Designing a minibinder against UPF0125 protein plu3376

Target, UPF0125 protein plu3376: MSDINVEVVYALPDRQYLRTVKLAQGSTVEQAIVASGLLTLRNDIDLQKNKLGVYSRPVKLTDILEEGDRVEIYRPLLADPKEMRRKRAERAKNNAQ

Starting binder: SKMTKAELFRAILTVAERNAELDENFSPGMLMNVIQQAAEEALEKAPASEEALDALDDFFKEVGGEDYGPENQEGYDKEAMLKKMRELLAEAEQ

Structure prediction before any mutation:
Amino acid sequence: MSDINVEVVYALPDRQYLRTVKLAQGSTVEQAIVASGLLTLRNDIDLQKNKLGVYSRPVKLTDILEEGDRVEIYRPLLADPKEMRRKRAERAKNNAQ
Amino acid sequence: SKMTKAELFRAILTVAERNAELDENFSPGMLMNVIQQAAEEALEKAPASEEALDALDDFFKEVGGEDYGPENQEGYDKEAMLKKMRELLAEAEQ
């Protein structure tokens, strides 16, 4: 049997979801997320929008997993600090005119 | 009515510590994502002072924000992020 065990994690400020799934060797990130059941459990996960990682390294749905990998589903943000910094710099430049 | 720097960082740190304690294998990327979520949640509920926003920007710039992957030259791990946030909170509460 050439199955692998991987984990899938999704975290909110007040709750973490962690699922362990058994998959065939050569399985993808997408297959792990589907097998985890998190898409049924959480309506706010959208694989078209949520960024994904494996221990903080960005991955694609098609990337192949290895034994012991943990797939991380990141929540999308309405604003990030870089965006706020840029907007502040733009407002300051515009007001100087 | 605006959140002070201390109020903002306390709210964020409470969330960050809780998540890091629940899962020892919580990656730096997951922790940064949760910190960012906590900041968004706090700022949705109330505006923050310019001082608080500047301090938050400085924190994210130092620890890499969403660029905390291989390109993050500062190399903060999970404990270093928490330590830095605790230091900033302690300074703000003085």

The binder has 94 residues. Its first helix and the following loop meet target P13, Q16 and R70. Its second helix lies across target V9, A11 and Y74 and continues toward R75, L77 and L78, while its third helix touches target P81. All structures and outcomes here are computed, and no affinity is measured. Each trial changes the binder and is compared with the best design so far, initially the starting one.

1. What does R18E + N19Y + E66G do? Result: The variant is predicted to bind more weakly and is set aside. In the first helix, binder R18 and N19 both hydrogen-bond to the backbone of target P13, and N19 also bonds to target Q16. E18 makes no lasting contact, while Y19 rests against target A11 and Q16 without those bonds. Binder loop position 66 is free of the target either way. The lost hydrogen bonds may matter, but no change is tested alone.

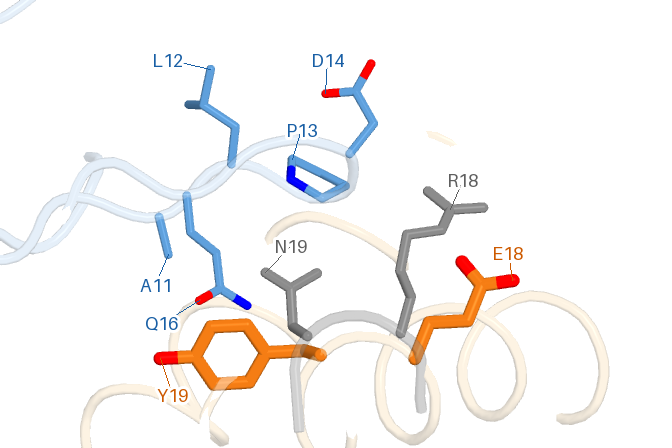
N19Y and R18E near target A11, P13 and Q16, with old side chains gray, new ones orange and target residues blue. In every panel, a dashed line is a polar contact in that particular model; the text follows the consensus of the predictions, so the two can differ.

2. How does D23S + E44M fare? Result: It is predicted to bind more weakly and is dropped. Binder D23, in the loop after the first helix, forms a salt bridge with target R70, whereas the uncharged S23 only brushes target Q16. In the second helix, M44 gives up the faint contact of E44 with target L78. The missing charge pair is the likelier cause.

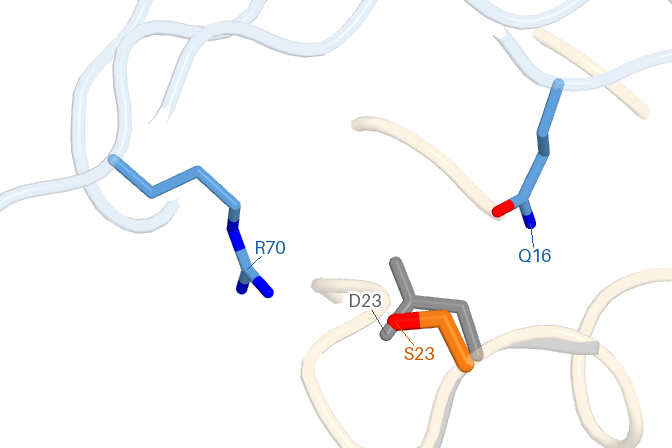
D23S with target Q16 and R70.

3. What follows from D23L + E66Q? Result: This pair is also predicted to bind more weakly and is not kept. Leucine cannot pair with the charge of target R70 and finds no other steady partner, and binder N19 loses its backbone bond to target Q16. Binder position 66 remains out of contact, so suspicion again falls on losing D23.

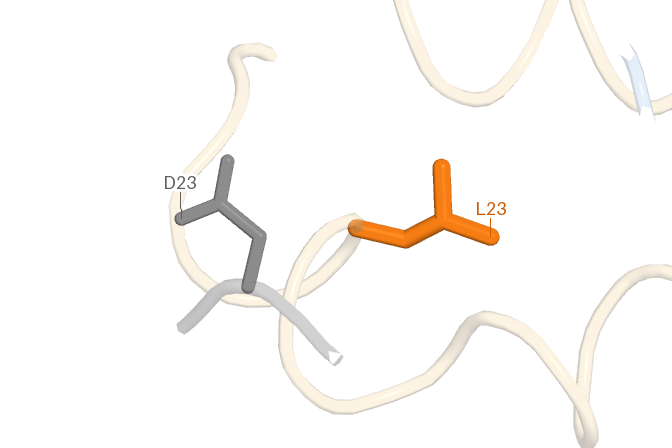
D23L with the old binder laid onto the new pose, and no target residue near enough to draw.

4. What is the effect of F26P? Result: The binder is predicted to bind more weakly, so F26 stays. This loop residue lies against target A11 and Q16, while proline only grazes target R70. Binder N19 also loses its hydrogen bonds to target P13 and Q16, although binder D23 gains one to Q16. Proline restricts the backbone and may reshape the loop.

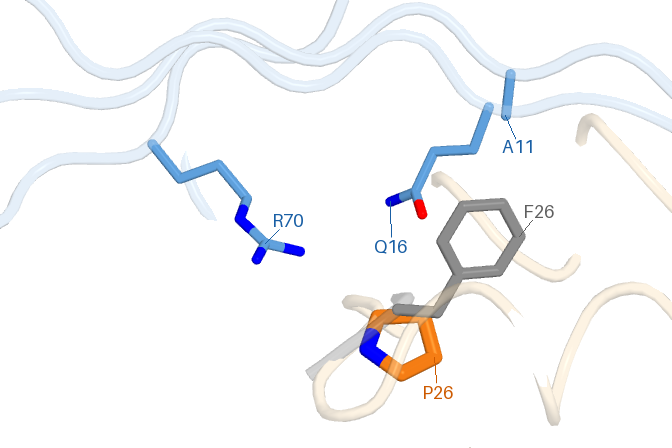
F26P with target A11, Q16 and R70.

5. What happens with N33F? Result: The variant is predicted to bind much more weakly and is discarded. Binder N33, in the second helix, sits against target Y74 and hydrogen-bonds to the backbone of target R75. A phenyl ring cannot make that bond and may be too bulky. The variant has no reliably modelled placement, so its contacts are unknown.

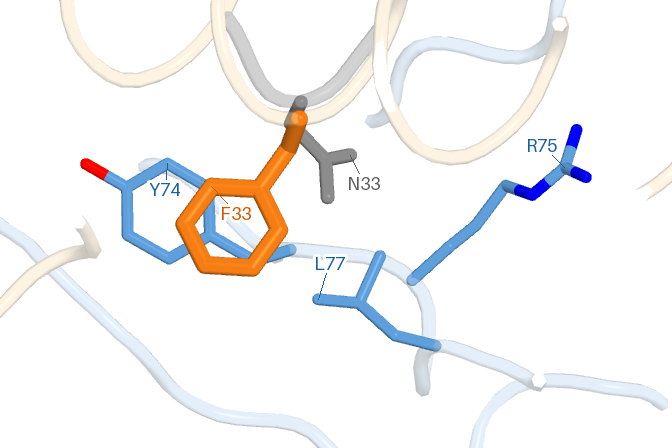
N33F with target Y74, R75 and L77.

6. How does L22V + N33E compare? Result: It is predicted to bind far more weakly and is dropped, again without a trustworthy model of the complex. Binder L22, in the first helix, has only slight contact with target Q16. Glutamate at 33 is polar, but it is longer than asparagine and lacks the amide that can donate a bond to the target backbone. That explanation also fits N33F, though L22V may contribute.

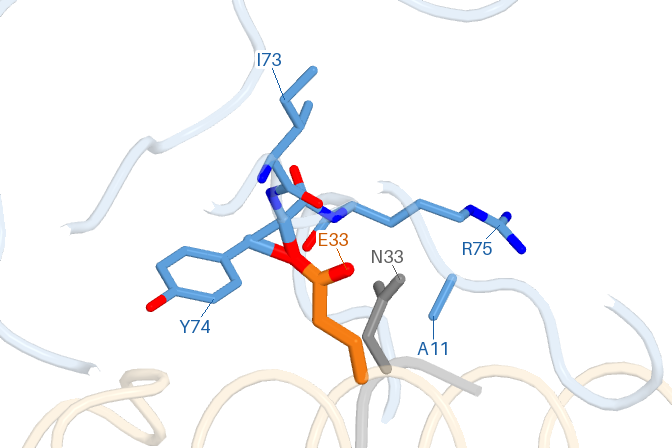
N33E with target A11, I73, Y74 and R75.

7. What does V34S do? Result: The design is predicted to bind much more weakly, and V34 remains. This second-helix valine covers target A11, whereas serine just brushes target P13. Binder N19 loses its bonds to target Q16, and new contacts with target Y74, P81 and R88 do not compensate. A small polar group probably suits this nonpolar spot poorly.

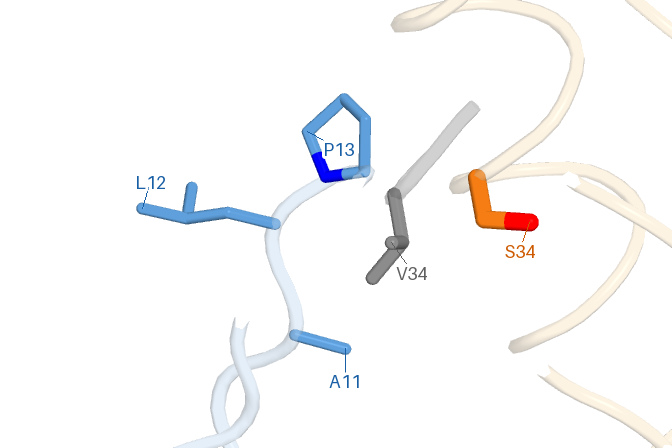
V34S with target A11, L12 and P13.

8. What comes of Q37N? Result: It is predicted to bind far more weakly and is not kept. From the second helix, binder Q37 hydrogen-bonds to target R75 and the backbone of target A11. Asparagine still lies against target P13 and R75 but makes neither bond. It has the same amide on a chain one carbon shorter, so reach appears to be the issue.

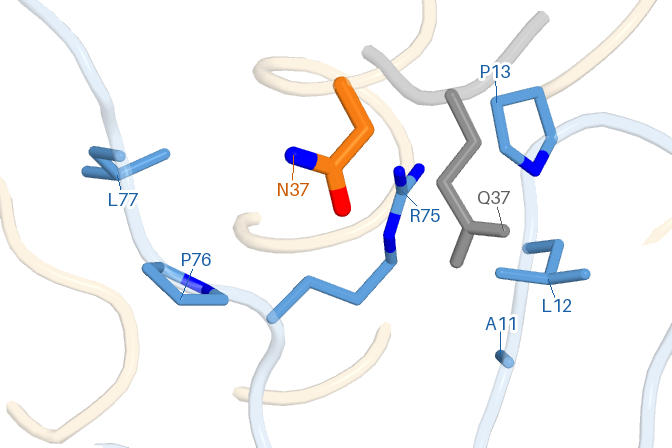
Q37N with target A11, P13, R75 and their neighbours.

9. How does F26I + L56R + Q73M fare? Result: The variant is predicted to bind more tightly and becomes the best design so far. Binder I26 only skims target Q16 and R70, giving up the F26 contact with A11, so the ring seems dispensable. In the third helix, R56 meets target M84, where L56 has no steady partner. Loop residue M73 newly brushes target S56. Binder F60 leaves target P81, while binder D54 gains a backbone hydrogen bond to target R88 and a salt bridge with R91. Closer engagement of this basic target helix may explain the gain, but no single change can be credited.

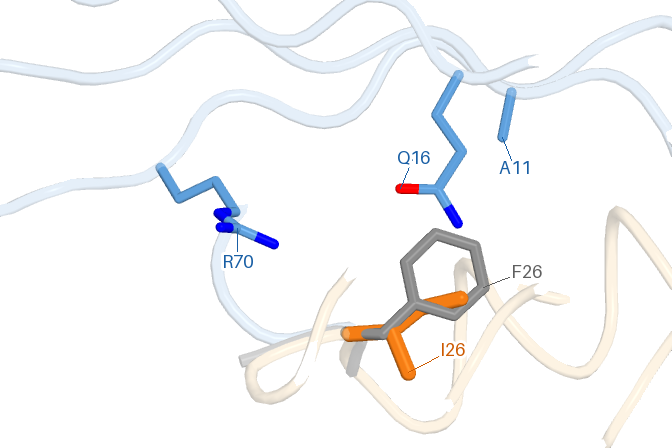
F26I with target A11, Q16 and R70.

10. What is the effect of E66I? Result: It is predicted to bind about as tightly, and E66 stays. In the current design, binder E66 has a salt bridge and a backbone hydrogen bond with target R85. Isoleucine loses both, and the backbone bond from binder D54 to target R88 also goes. These contacts apparently contribute little, perhaps because water competes for exposed polar groups.

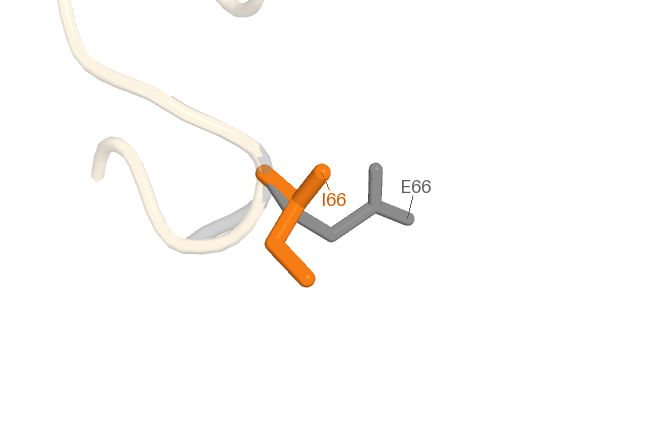
E66I with the old binder laid onto the new pose, and no target residue near enough to draw.

11. What happens with V15L + E50P + N72Y? Result: Predicted binding is essentially unchanged, and the set is not adopted. In the first helix, L15 rests on target P13 just as V15 does. In the third, P50 trades the hydrogen bond of E50 with target N95 for contact with target R91. Loop residue Y72 loses a faint touch on target S56. Binder D57 gains contact with target M84 but loses its salt bridge to R85, so gains and losses may cancel.

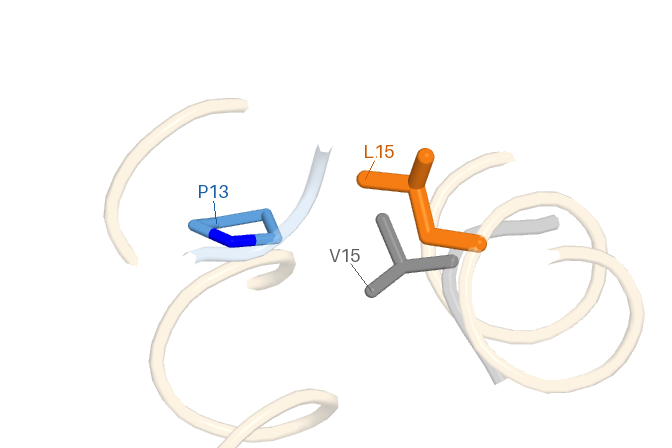
V15L with target P13.

12. What does N19F do? Result: The binder is predicted to bind more tightly, and F19 is carried forward. The hydrogen bonds of N19 to target P13 and Q16 give way to a ring spread over target A11, L12, P13, R15 and Q16. Binder D23 now hydrogen-bonds to Q16. Broad nonpolar coverage seems to outweigh the lost bonds. The similar Y19 of trial 1 comes with other changes and an earlier design, so that setback could reflect its hydroxyl or its context.

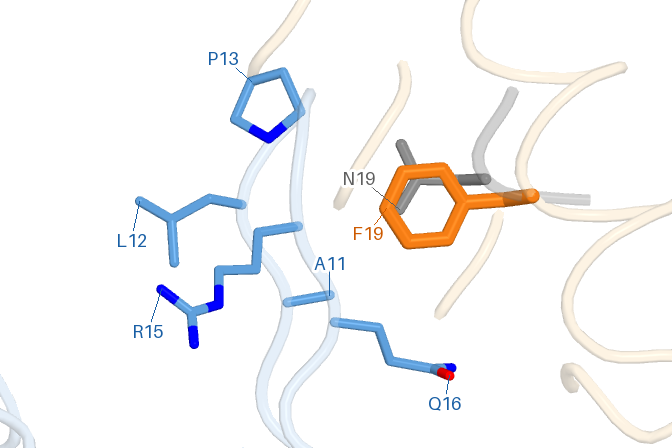
N19F with target A11, L12, P13, R15 and Q16.

13. How does V34A compare? Result: It is predicted to bind much more weakly and is discarded. Alanine no longer reaches target A11. Binder Q37 loses its bond to the A11 backbone, and binder V15 leaves target P13. Since both serine and alanine fare badly, removing polarity is not enough, and the bulk of valine probably supports the surrounding contacts.

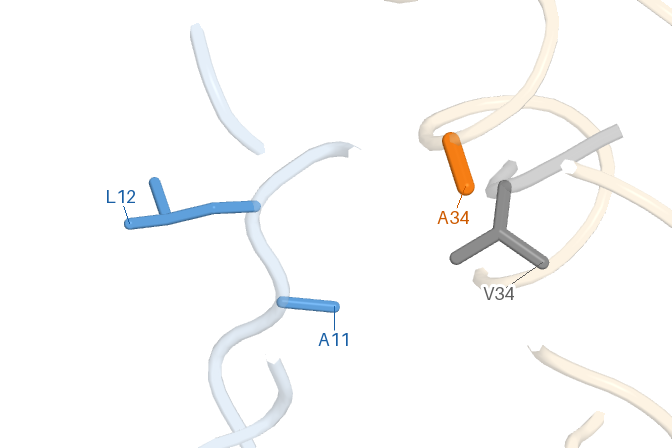
V34A with target A11 and L12.

14. What follows from G29A + Y76F? Result: The pair is predicted to bind more tightly and gives the new best design so far. Near the start of the second helix, A29 keeps the backbone hydrogen bond of G29 to target S56 and adds a methyl group against target S56 and Y74. Binder loop position 76 has no lasting target contact with either ring. Alanine plausibly fills a gap and steadies the helix, though its effect is not isolated.

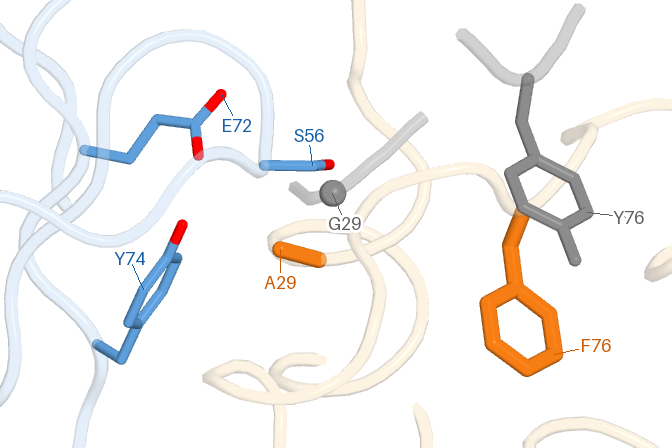
G29A and Y76F with target S56, E72 and Y74.

15. What is the effect of E71V? Result: The variant is predicted to bind more weakly, so E71 stays. This binder loop residue lies against target K51 and forms a salt bridge with it. The shorter, uncharged valine only grazes target S56 and P58. Binder E66 also loses its bridge to target R85, but trial 10 suggests that the K51 pairing matters more.

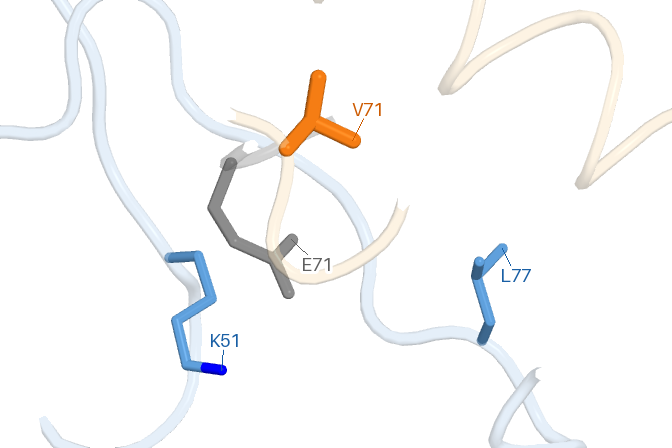
E71V with target K51 and L77.

16. How does D23H + P28Y fare? Result: It is predicted to bind far more weakly and is dropped. H23 still touches target Q16 but loses the hydrogen bond to it and the salt bridge with target R70. In the second helix, Y28 makes a backbone bond to target S56, which P28 only brushes. Binder P70 leaves target Y74, and binder E71 leaves target K51. The large tyrosine may displace that loop, adding to the apparent cost of losing D23.

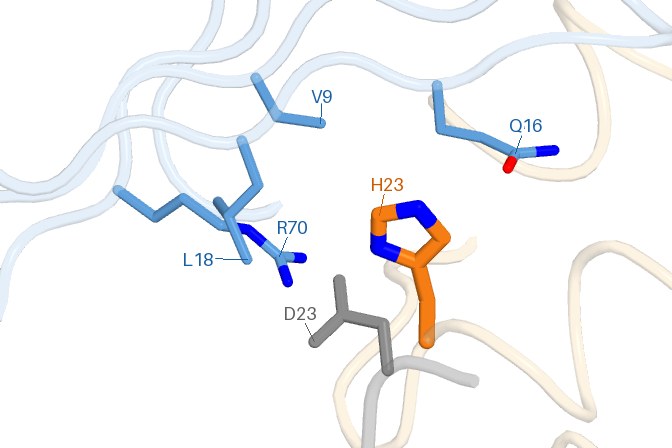
D23H with target V9, Q16, L18 and R70.

17. What comes of E41D + D54H + E66K? Result: The set is predicted to bind more weakly and is not kept. In the second helix, D41 exchanges the contact of E41 with target P13 for a salt bridge with target R75. H54 loses the bridges of D54 to target R88 and R91, K66 loses the one to R85, and binder D58 separates from R88. Less negative charge facing this arginine-rich helix is a plausible cause, although the changes cannot be separated.

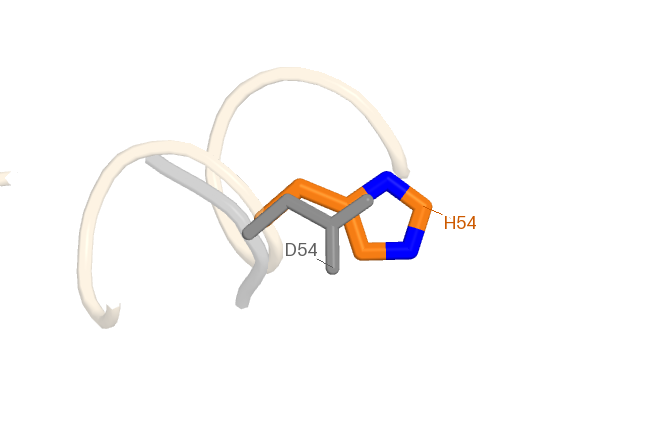
D54H with the old binder laid onto the new pose, and no target residue near enough to draw.

18. What does E74S do? Result: The variant is predicted to bind about equally well, and E74 is retained. This binder loop residue rests against target R57 without a salt bridge, while serine only skims target S56. The lost contact seems to add little.

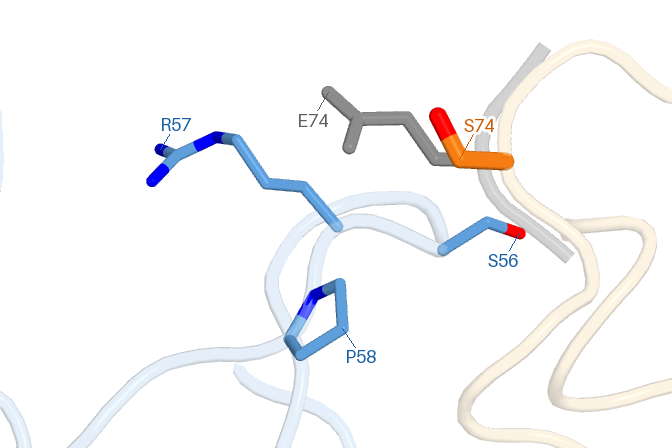
E74S with target S56, R57 and P58.

The best design overall comes from trial 14 and carries N19F + F26I + G29A + L56R + Q73M + Y76F. It is predicted to bind much more tightly than the starting binder, and its interface is modelled with confidence.

Final binder: SKMTKAELFRAILTVAERFAELDENISPAMLMNVIQQAAEEALEKAPASEEALDARDDFFKEVGGEDYGPENMEGFDKEAMLKKMRELLAEAEQ

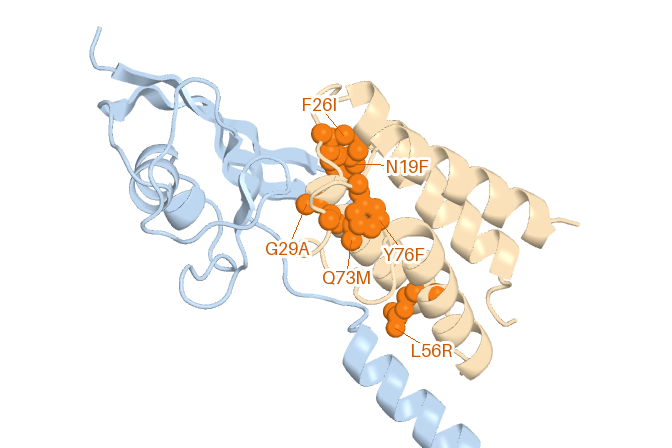
The whole final complex, with the target pale blue, the binder pale orange and side chains that differ from the start as orange spheres.

For this target, the predictions favor a closely fitted second helix. Binder N33 offers a compact amide to the backbone of target R75, V34 supplies nonpolar bulk over target A11, and Q37 has the reach to bond with both. Binder S27 hydrogen-bonds to target S56 and E72, and M30 covers target V9, A11 and Y74, though neither is varied here. Phenylalanine is favored at binder position 19, against target A11, P13 and Q16. Alanine at 29, beside target S56 and Y74, is supported only as part of a pair.

Around this core, the predictions favor acidic binder residues: E71 facing target K51 and, on evidence from combined changes, D23 facing target R70 and D54 facing target R88 and R91. Binder positions 66 and 74 appear more forgiving. They argue against shrinking binder residues 34 or 37, placing a ring or probably an acid at 33, putting proline at 26, and removing the negative charge at 23, 54 or 71.